# Mutational analysis of a nanobody designed against a DUF309 protein

The target is a DUF309 domain-containing protein from unclassified Acidobacteriota.

Target sequence: MNPEAKQENLRRGLELFNQRRFFDCHEALEAIWLEESESEKPFYQGLIQVAAGFHQLLEKRNPKGALSLVGAGAEKLRRYPPDSHGLDVAGLLRALEPWLAHLAAHGPTDDPPLPLLRPSR

Starting nanobody (VHH), numbered sequentially along the chain: EVQLVESGGGLVQPGGSLTLSCAASGFTFSEYIMAWYRQAPGKKRELVAGIRTSGRTNYADSVKGRFTISRDNAKNSVYLQMNSLRAEDTAVYYCAAYDLLPGPSGGEFAYWGQGTLVTVSS

Backbone model:
């Protein structure tokens, strides 16, 4: 995949994530993941797993699957710099923390705000 | 137990054609991304083509317009039609399956076949 196509797929993935179109988001990121080197795959896999986790929660009503996927994705993303690939990874991880706690506790509390995936600036 | 079994490799002249097949078992085939990778001697393994559960396809630039990936969910099979073959297409071709769901096992969400050799030589 040429660099321009990669950047367009990444921009599309961000847009779909923030529109809460999590299934479509993970498909856009999969196009990048398929062509990435073995050293770069874990980053995109982490993003894919977060998106798939929220899809499981919101579309499939599967909070156990959501906890597992969001947890695995967050764990991979924590290995990377806070601004990896021009994304606010630190901001995403901060937004995921209350979600992980909420899902693990089987939530007597209100849902946390859904995360946003933003460009770093 | 998951199995991916490639077939259809062989010796072919430049400009010739081959069809590779991959028969899958041990998982719900329709829920997996399927892909073909290849590895030439002394080179890194590279993506050739992928087909997602939606039916959308991806191709490496070096094979666009010459290779076509397809899947048949009723037969649990993925295919690679290779046309206008060139010497640089010589490689071992691998079928791969990717588990979108469930969970935490990223490296474990890829299953690989044992490969089929394609040799393009005059």
């Amino acid at each position: 995949m040429n660099p321009e196509a990669k950047q367009e797929n990444l921009r599309r993935g961000l847009e779909l994530f923030n529109q809460r179109r999590f299934f479509d988001c993970h498909e856009a990121l999969e196009a990048i993941w398929l062509e990435e080197s073995e050293s770069e795959k874990p980053f995109y896999q982490g993003l894919i797993q977060v998106a798939a986790g929220f899809h499981q929660l919101l579309e499939k009503r599967n909070p156990k699957g959501a906890l597992s996927l969001v947890g695995a994705g967050a764990e991979k993303l924590r290995r990377y710099p806070p601004d990896s690939h021009g994304l606010d990874v630190a901001g995403l991880l901060r937004a995921l923390e209350p979600w992980l706690a909420h899902l693990a506790a089987h939530g007597p509390t209100d849902d946390p705000p859904l995360p946003l995936l933003r460009p770093s600036r | 137990e998951v199995q991916l079994v490639e077939s259809g490799g062989g010796l072919v002249q430049p400009g010739g054609s081959l069809t590779l097949s991959c028969a899958a078992s041990g998982f719900t085939f329709s829920e997996y991304i399927m892909a073909w990778y290849r590895q030439a001697p002394g080179k890194k393994r590279e993506l050739v083509a992928g087909i997602r559960t939606s039916g959308r396809t991806n191709y490496a630039d070096s094979v666009k317009g010459r290779f076509t990936i397809s899947r048949d969910n009723a037969k649990n099979s993925v295919y690679l039609q290779m046309n206008s073959l060139r010497a640089e297409d010589t490689a071992v071709y691998y079928c791969a399956a990717y588990d979108l769901l469930p969970g935490p096992s990223g490296g474990e969400f890829a299953y690989w076949g044992q490969g089929t050799l394609v040799t393009v030589s005059s």

All structures are predicted, and every change in binding is a computational assessment of those structures rather than a measurement.

## 1. E31I/G103T

The double mutant E31I/G103T is predicted to bind better than the starting nanobody and becomes the template. Position 31 in CDR1 makes no stable contact as either glutamate or isoleucine. In CDR3, Gly103 grazes target Ser68, whereas Thr103 has no consistent partner in this design. The contacts do not explain the gain, and neither mutation can be credited alone.

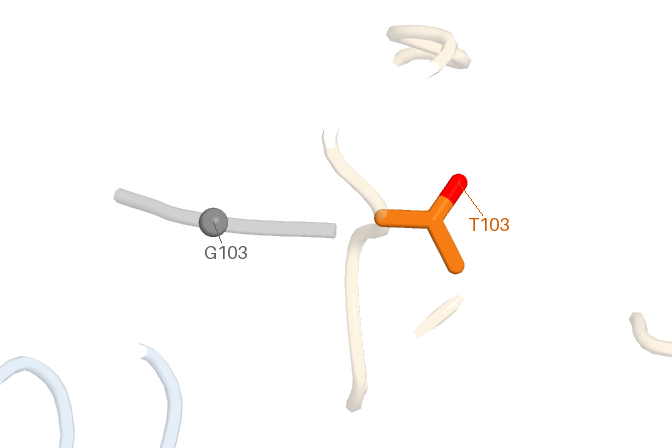
G103T, with the old binder laid onto the new pose, the old residue in gray and the new in orange; target residues, blue in other close-ups, are too distant to draw. Dashes in these pictures mark polar contacts in a single prediction; the discussion ignores those that don't recur across predictions.

## 2. P104G/F109G

With P104G/F109G, predicted binding is about the same, and the template is kept. Neither proline nor glycine at CDR3 position 104 steadily engages the target, while Gly109 gives up the phenylalanine's packing against target Trp33 and Gln45. Among other rearrangements, binder Arg52 gains a salt bridge to target Glu30 and binder Tyr98 a hydrogen bond to target Glu38, which may offset the loss.

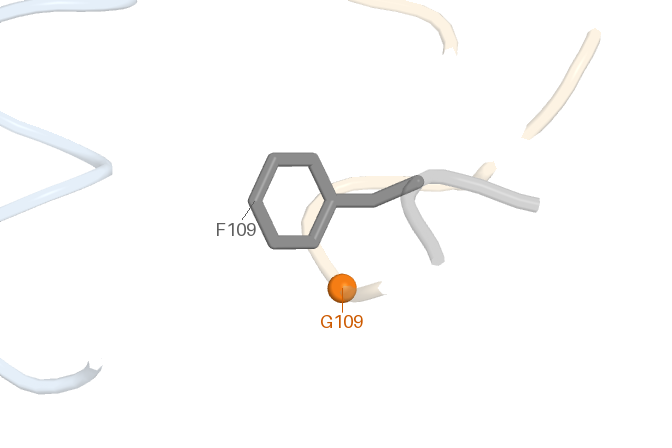
F109G, with the old binder laid onto the new pose and no target residue near enough to draw.

## 3. F109P

F109P is predicted to bind far worse and is discarded. The template's Phe109 rests against target Trp33 and Gln45, but the proline variant cannot be placed reliably. Since the previous design tolerates losing this ring, proline's restriction of the CDR3 backbone may matter more than the missing contacts.

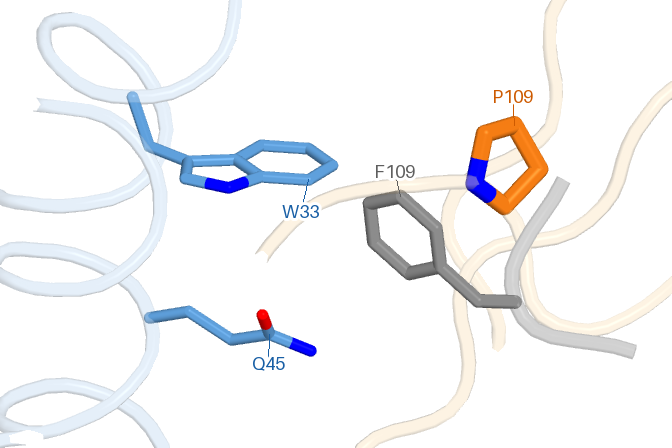
F109P beside target Trp33 and Gln45.

## 4. N58Y

The N58Y design is predicted to bind far worse than the template. Asn58 in CDR2 lies against target Leu34, and with tyrosine there no dependable binding mode emerges. The aromatic ring may be too large for the space beside this target helix.

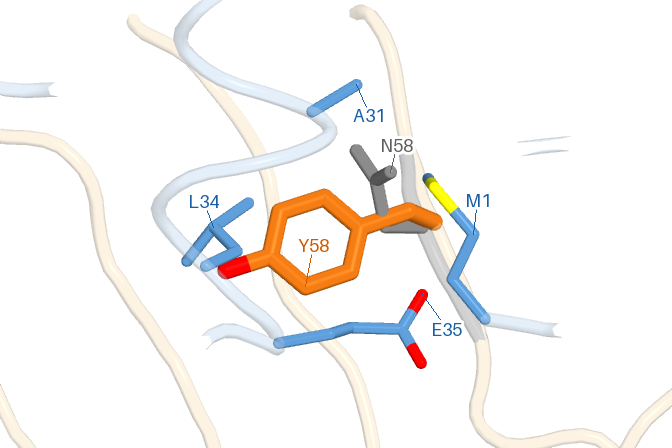
N58Y laid onto the earlier pose, with target Met1, Ala31, Leu34 and Glu35.

## 5. Y98M

Y98M in CDR3 gives a design predicted to bind far worse. Methionine still contacts target Trp33, as tyrosine does, but the neighboring loop changes: binder Leu100 loses its backbone hydrogen bond to target Gln45, and binder Leu101 leaves target Gln49. New contacts, including Leu100 with target Ile48, do not compensate. A rigid ring at position 98 may support the loop better than a flexible chain.

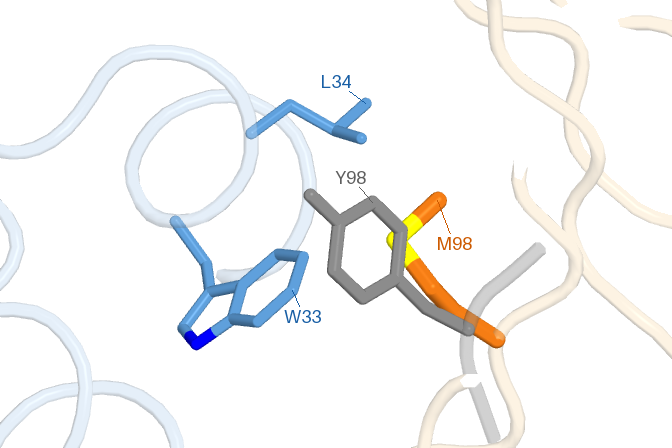
Y98M beside target Trp33 and Leu34.

## 6. F109I

With F109I, the nanobody is predicted to bind far worse. Binder Phe109 contacts target Trp33 and Gln45, whereas the isoleucine design yields no credible complex. Hydrophobicity alone appears insufficient. Like proline, β-branched isoleucine may constrain the backbone in a way that phenylalanine and glycine do not.

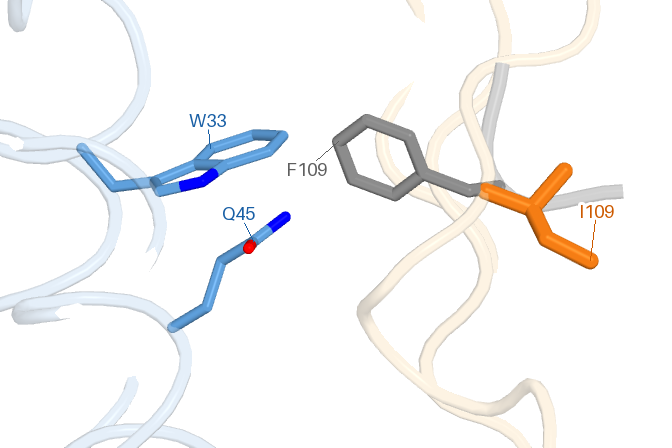
F109I beside target Trp33 and Gln45.

## 7. L100W

L100W is predicted to bind far worse. Leu100 in CDR3 sets its side chain against target Trp33 while its backbone hydrogen-bonds to target Gln45 and Gln49. The tryptophan variant has no reliable placement, plausibly because an indole cannot fit while the backbone stays close to those glutamines.

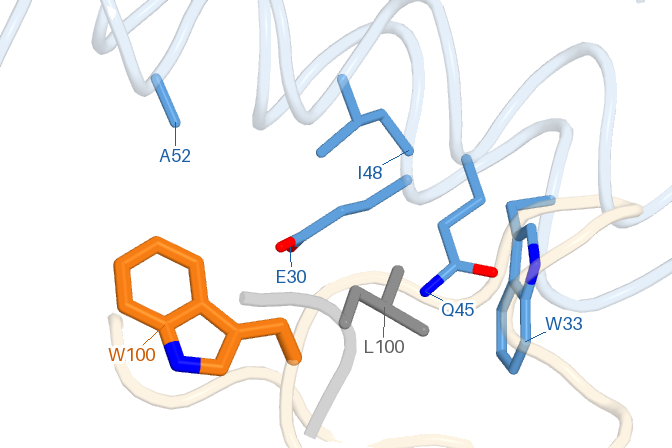
L100W laid onto the earlier pose, with target Glu30, Trp33, Gln45, Ile48 and Ala52.

## 8. Y98F

The Y98F design is predicted to bind better and becomes the template. Phe98 keeps the contact with target Trp33 and adds target Leu34. In CDR2, Arg52 and Asn58 lose contact with that leucine, while Arg52 gains packing against target Glu27 and a salt bridge to Glu30. Taken with Y98M, this suggests that the hydrophobic patch favors an aromatic ring, preferably without a polar hydroxyl.

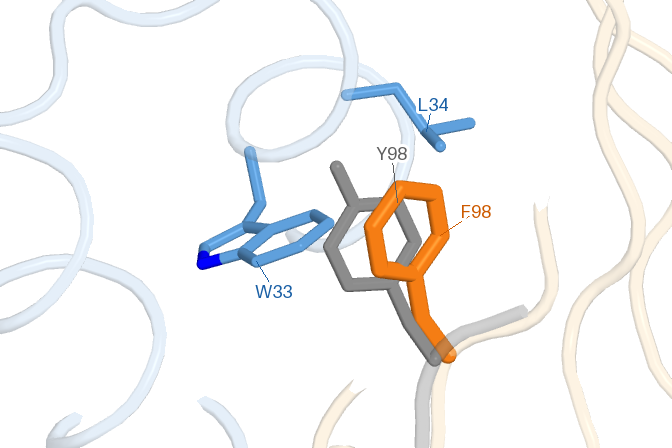
Y98F beside target Trp33 and Leu34.

## 9. R56E

R56E leaves predicted binding essentially unchanged and is not carried forward. The salt bridge from binder Arg56 to target Glu27 gives way to a close pairing of negative charges, and binder Tyr37 and Arg52 lose hydrogen bonds to the target backbone. Binder Asn58, however, gains a hydrogen bond to the backbone of target Ala31 and contact with Leu34. This rearrangement may absorb the expected cost of reversing the charge.

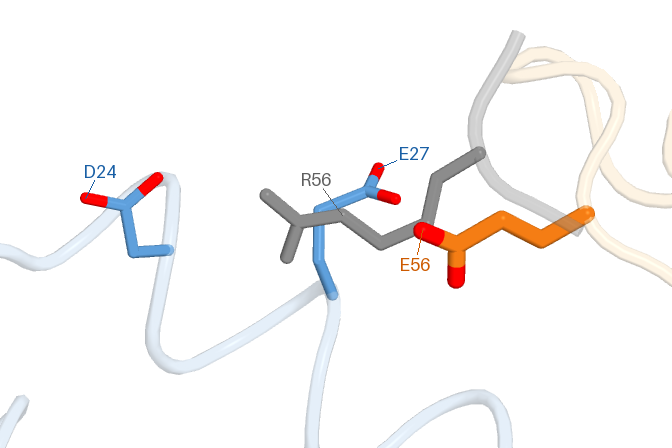
R56E beside target Asp24 and Glu27.

## 10. P102L

P102L is predicted to bind about as well as the template, which is retained. Pro102 in CDR3 only brushes target Gln49 and Leu69, and leucine makes similarly marginal contact with Gln49. Binder Leu101 loses its packing against that glutamine. The added hydrophobic surface seems to find little to cover.

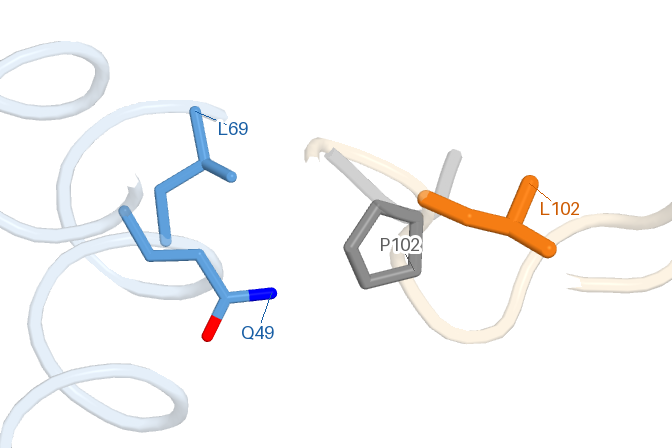
P102L beside target Gln49 and Leu69.

## 11. N58V/F109N

The N58V/F109N design is predicted to bind far worse. In the current template, Asn58 contacts target Ala31 and Phe109 contacts target Trp33. Both interactions disappear: Val58 merely skims target Leu34 and Glu35, and Asn109 scarcely reaches target Gln45. Looser packing is a plausible cause, but the share of each mutation is unresolved.

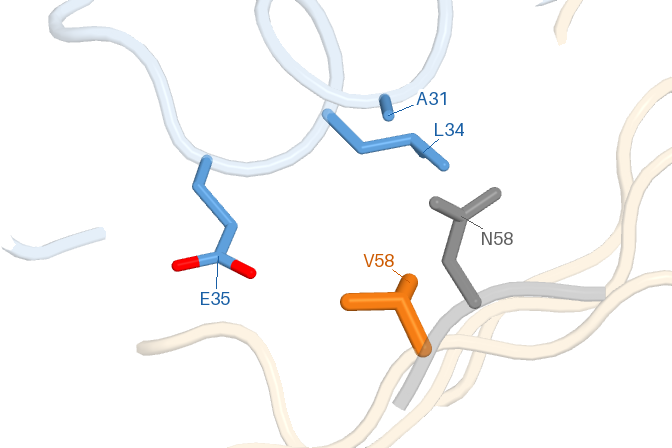
N58V beside target Ala31, Leu34 and Glu35.

## 12. S54R

S54R makes no appreciable difference to predicted binding, so the template stands. Ser54 in CDR2 contacts target Phe23 and hydrogen-bonds to target Glu27. Arginine preserves the former contact, loses the hydrogen bond and brings its positive charge near target Lys60. The position appears tolerant, although the contacts do not show why these changes cost so little.

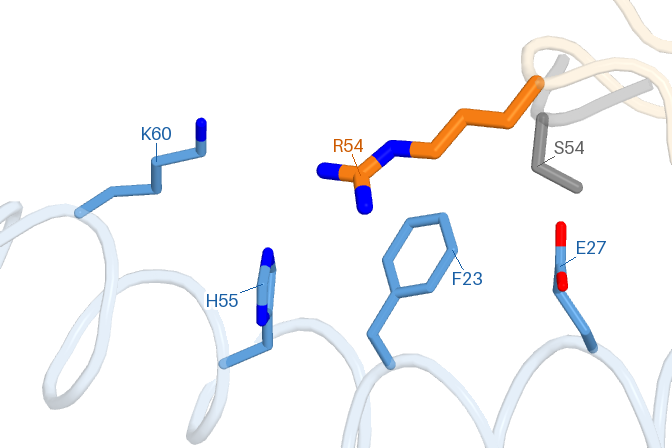
S54R among target Phe23, Glu27, His55 and Lys60.

## 13. L100Q

With L100Q, the design is predicted to bind far worse. Binder Leu100 lies against target Trp33 and Gln45, with backbone hydrogen bonds to Gln45 and Gln49, whereas glutamine makes only glancing contact with target Glu30. The pose shifts, and CDR2 loses contacts with target Glu27 and Ala31. A polar amide seems poorly suited to holding the loop against the tryptophan.

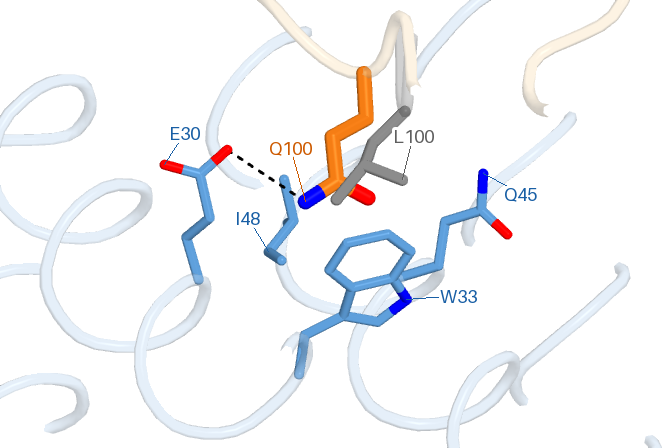
L100Q among target Glu30, Trp33, Gln45 and Ile48.

## 14. L100S

L100S is predicted to bind far worse than the template. Serine hydrogen-bonds to target Glu30, still touches Trp33 and keeps the backbone bond to Gln45. It lacks leucine's packing against target Gln45 and the backbone bond to Gln49. The new polar interaction apparently cannot replace the fit of a larger aliphatic side chain.

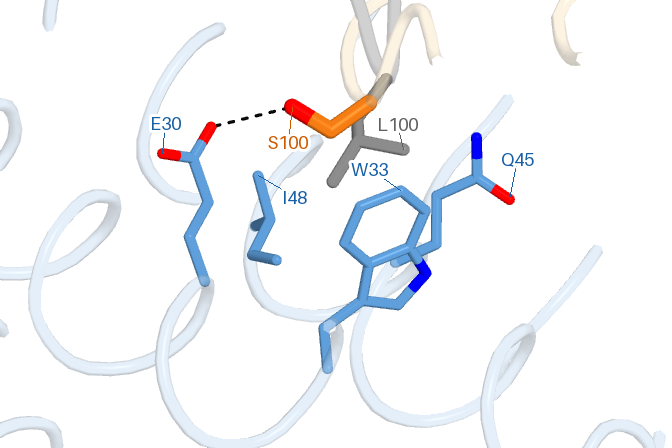
L100S among target Glu30, Trp33, Gln45 and Ile48.

## 15. L101F

The CDR3 mutant L101F is predicted to bind worse. Leucine contacts target Gln49, Ala52 and Leu69; phenylalanine keeps Ala52 and Leu69 but exchanges Gln49 for His26 and Ile48. Elsewhere, binder Phe98 loses target Leu34 and binder Arg52 loses its packing against target Glu27. The larger ring reaches further, but may do so at the expense of the surrounding fit.

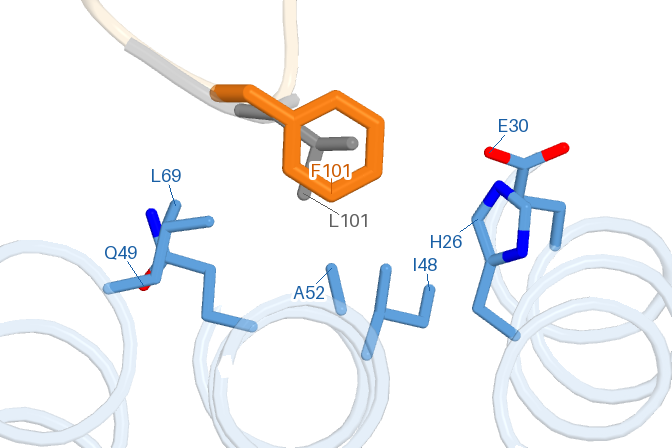
L101F among target His26, Glu30, Ile48, Gln49, Ala52 and Leu69.

## 16. I33R/S54K

I33R/S54K gives a design predicted to bind far worse. In the template, Ile33 in CDR1 contacts target Glu30, and Ser54 engages target Phe23 and Glu27. Despite these acidic neighbors, the more positive variant cannot be positioned with confidence. The tolerance of S54R points toward Arg33 as the cause, although neither mutation is tested alone.

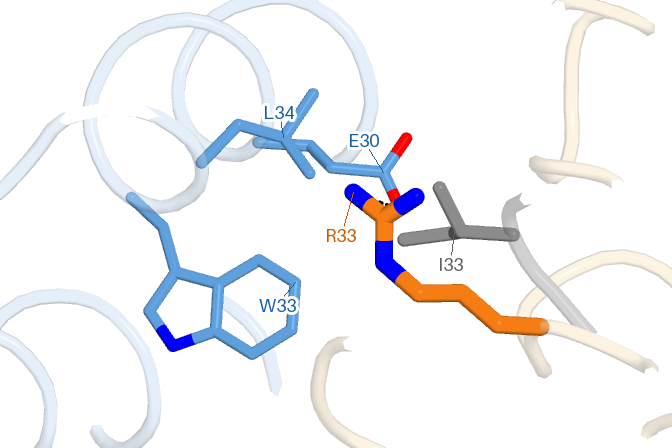
I33R beside target Glu30, Trp33 and Leu34.

## 17. L100I

L100I is predicted to bind worse. Isoleucine retains contact with target Trp33 and Gln45 and adds Glu30 and Ile48, but the backbone hydrogen bond to target Gln49 is lost. Binder Phe98 also parts from target Leu34. Alongside the larger penalties for tryptophan, glutamine and serine, this suggests that position 100 needs a medium-sized hydrophobic side chain and is sensitive even to its branching.

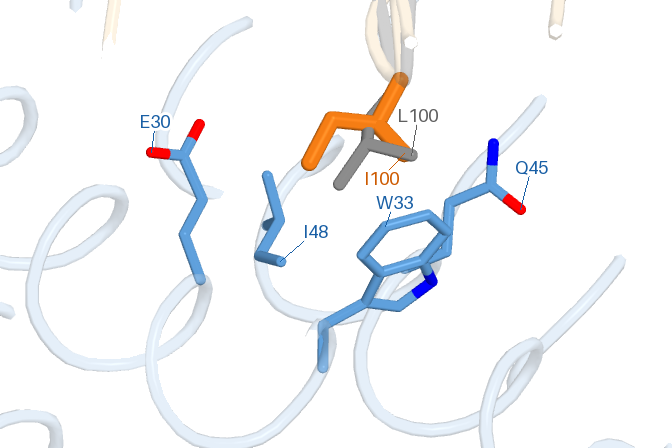
L100I among target Glu30, Trp33, Gln45 and Ile48.

## 18. P102Y

With P102Y, the nanobody is predicted to bind better, and the mutation is kept. Proline's faint contacts with target Gln49 and Leu69 give way to a backbone hydrogen bond to Gln49. Binder Leu101 loses contact with that glutamine, but Leu100 reaches target Ile48, Thr103 hydrogen-bonds to target Ser68, and framework Arg45 forms a salt bridge with target Glu38. Because P102L is neutral, removing proline seems insufficient; tyrosine may favor a better-seated loop.

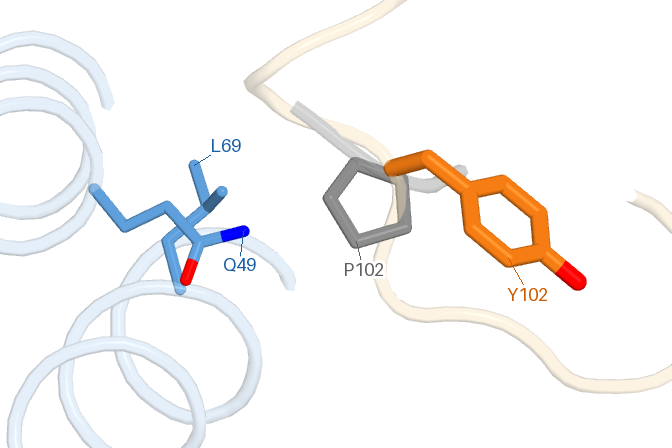
P102Y beside target Gln49 and Leu69.

## Final design

The best design is design 18, which carries E31I/Y98F/P102Y/G103T. It is predicted to bind far better than the starting nanobody, and its interface is modelled with confidence.

Final sequence: EVQLVESGGGLVQPGGSLTLSCAASGFTFSIYIMAWYRQAPGKKRELVAGIRTSGRTNYADSVKGRFTISRDNAKNSVYLQMNSLRAEDTAVYYCAAFDLLYTPSGGEFAYWGQGTLVTVSS

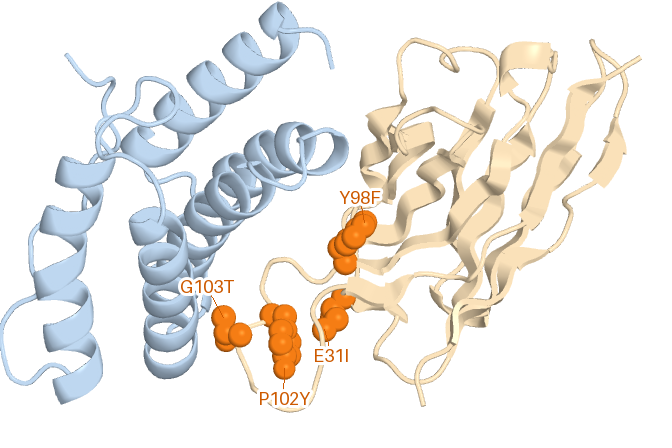
The final complex, with the target in pale blue, the binder in pale orange and side chains that differ from the start as orange spheres.

## What the target favors in a binder

The predictions favor a CDR3 that combines closely fitted hydrophobic side chains with backbone hydrogen bonds to target Gln45 and Gln49. Binder Leu100 does both and outperforms every replacement tried. Phenylalanine is preferred at position 98, against target Trp33, and leucine at 101, against target Ala52 and Leu69. Tyrosine is favored at 102, and in its presence binder Thr103 engages target Ser68, Leu69 and Ala72.

Around this core, binder Arg52, Ser54 and Arg56 provide polar partners for the acidic patch at target Glu27 and Glu30, although positions 54 and 56 each tolerate a change of charge. Binder Ile33 rests against target Glu30, while the compact Asn58 and framework Tyr37 and Leu47 gather around target Leu34.

The predictions disfavor polar, bulky or β-branched residues at binder position 100, methionine at 98, and aromatic rings at 58 or 101. They also argue against proline or isoleucine at 109, where glycine is tolerated in combination with P104G, and against adding positive charge at 33 and 54 together. Extra contacts appear most useful when they leave the CDR3 backbone bonded to the target's glutamines.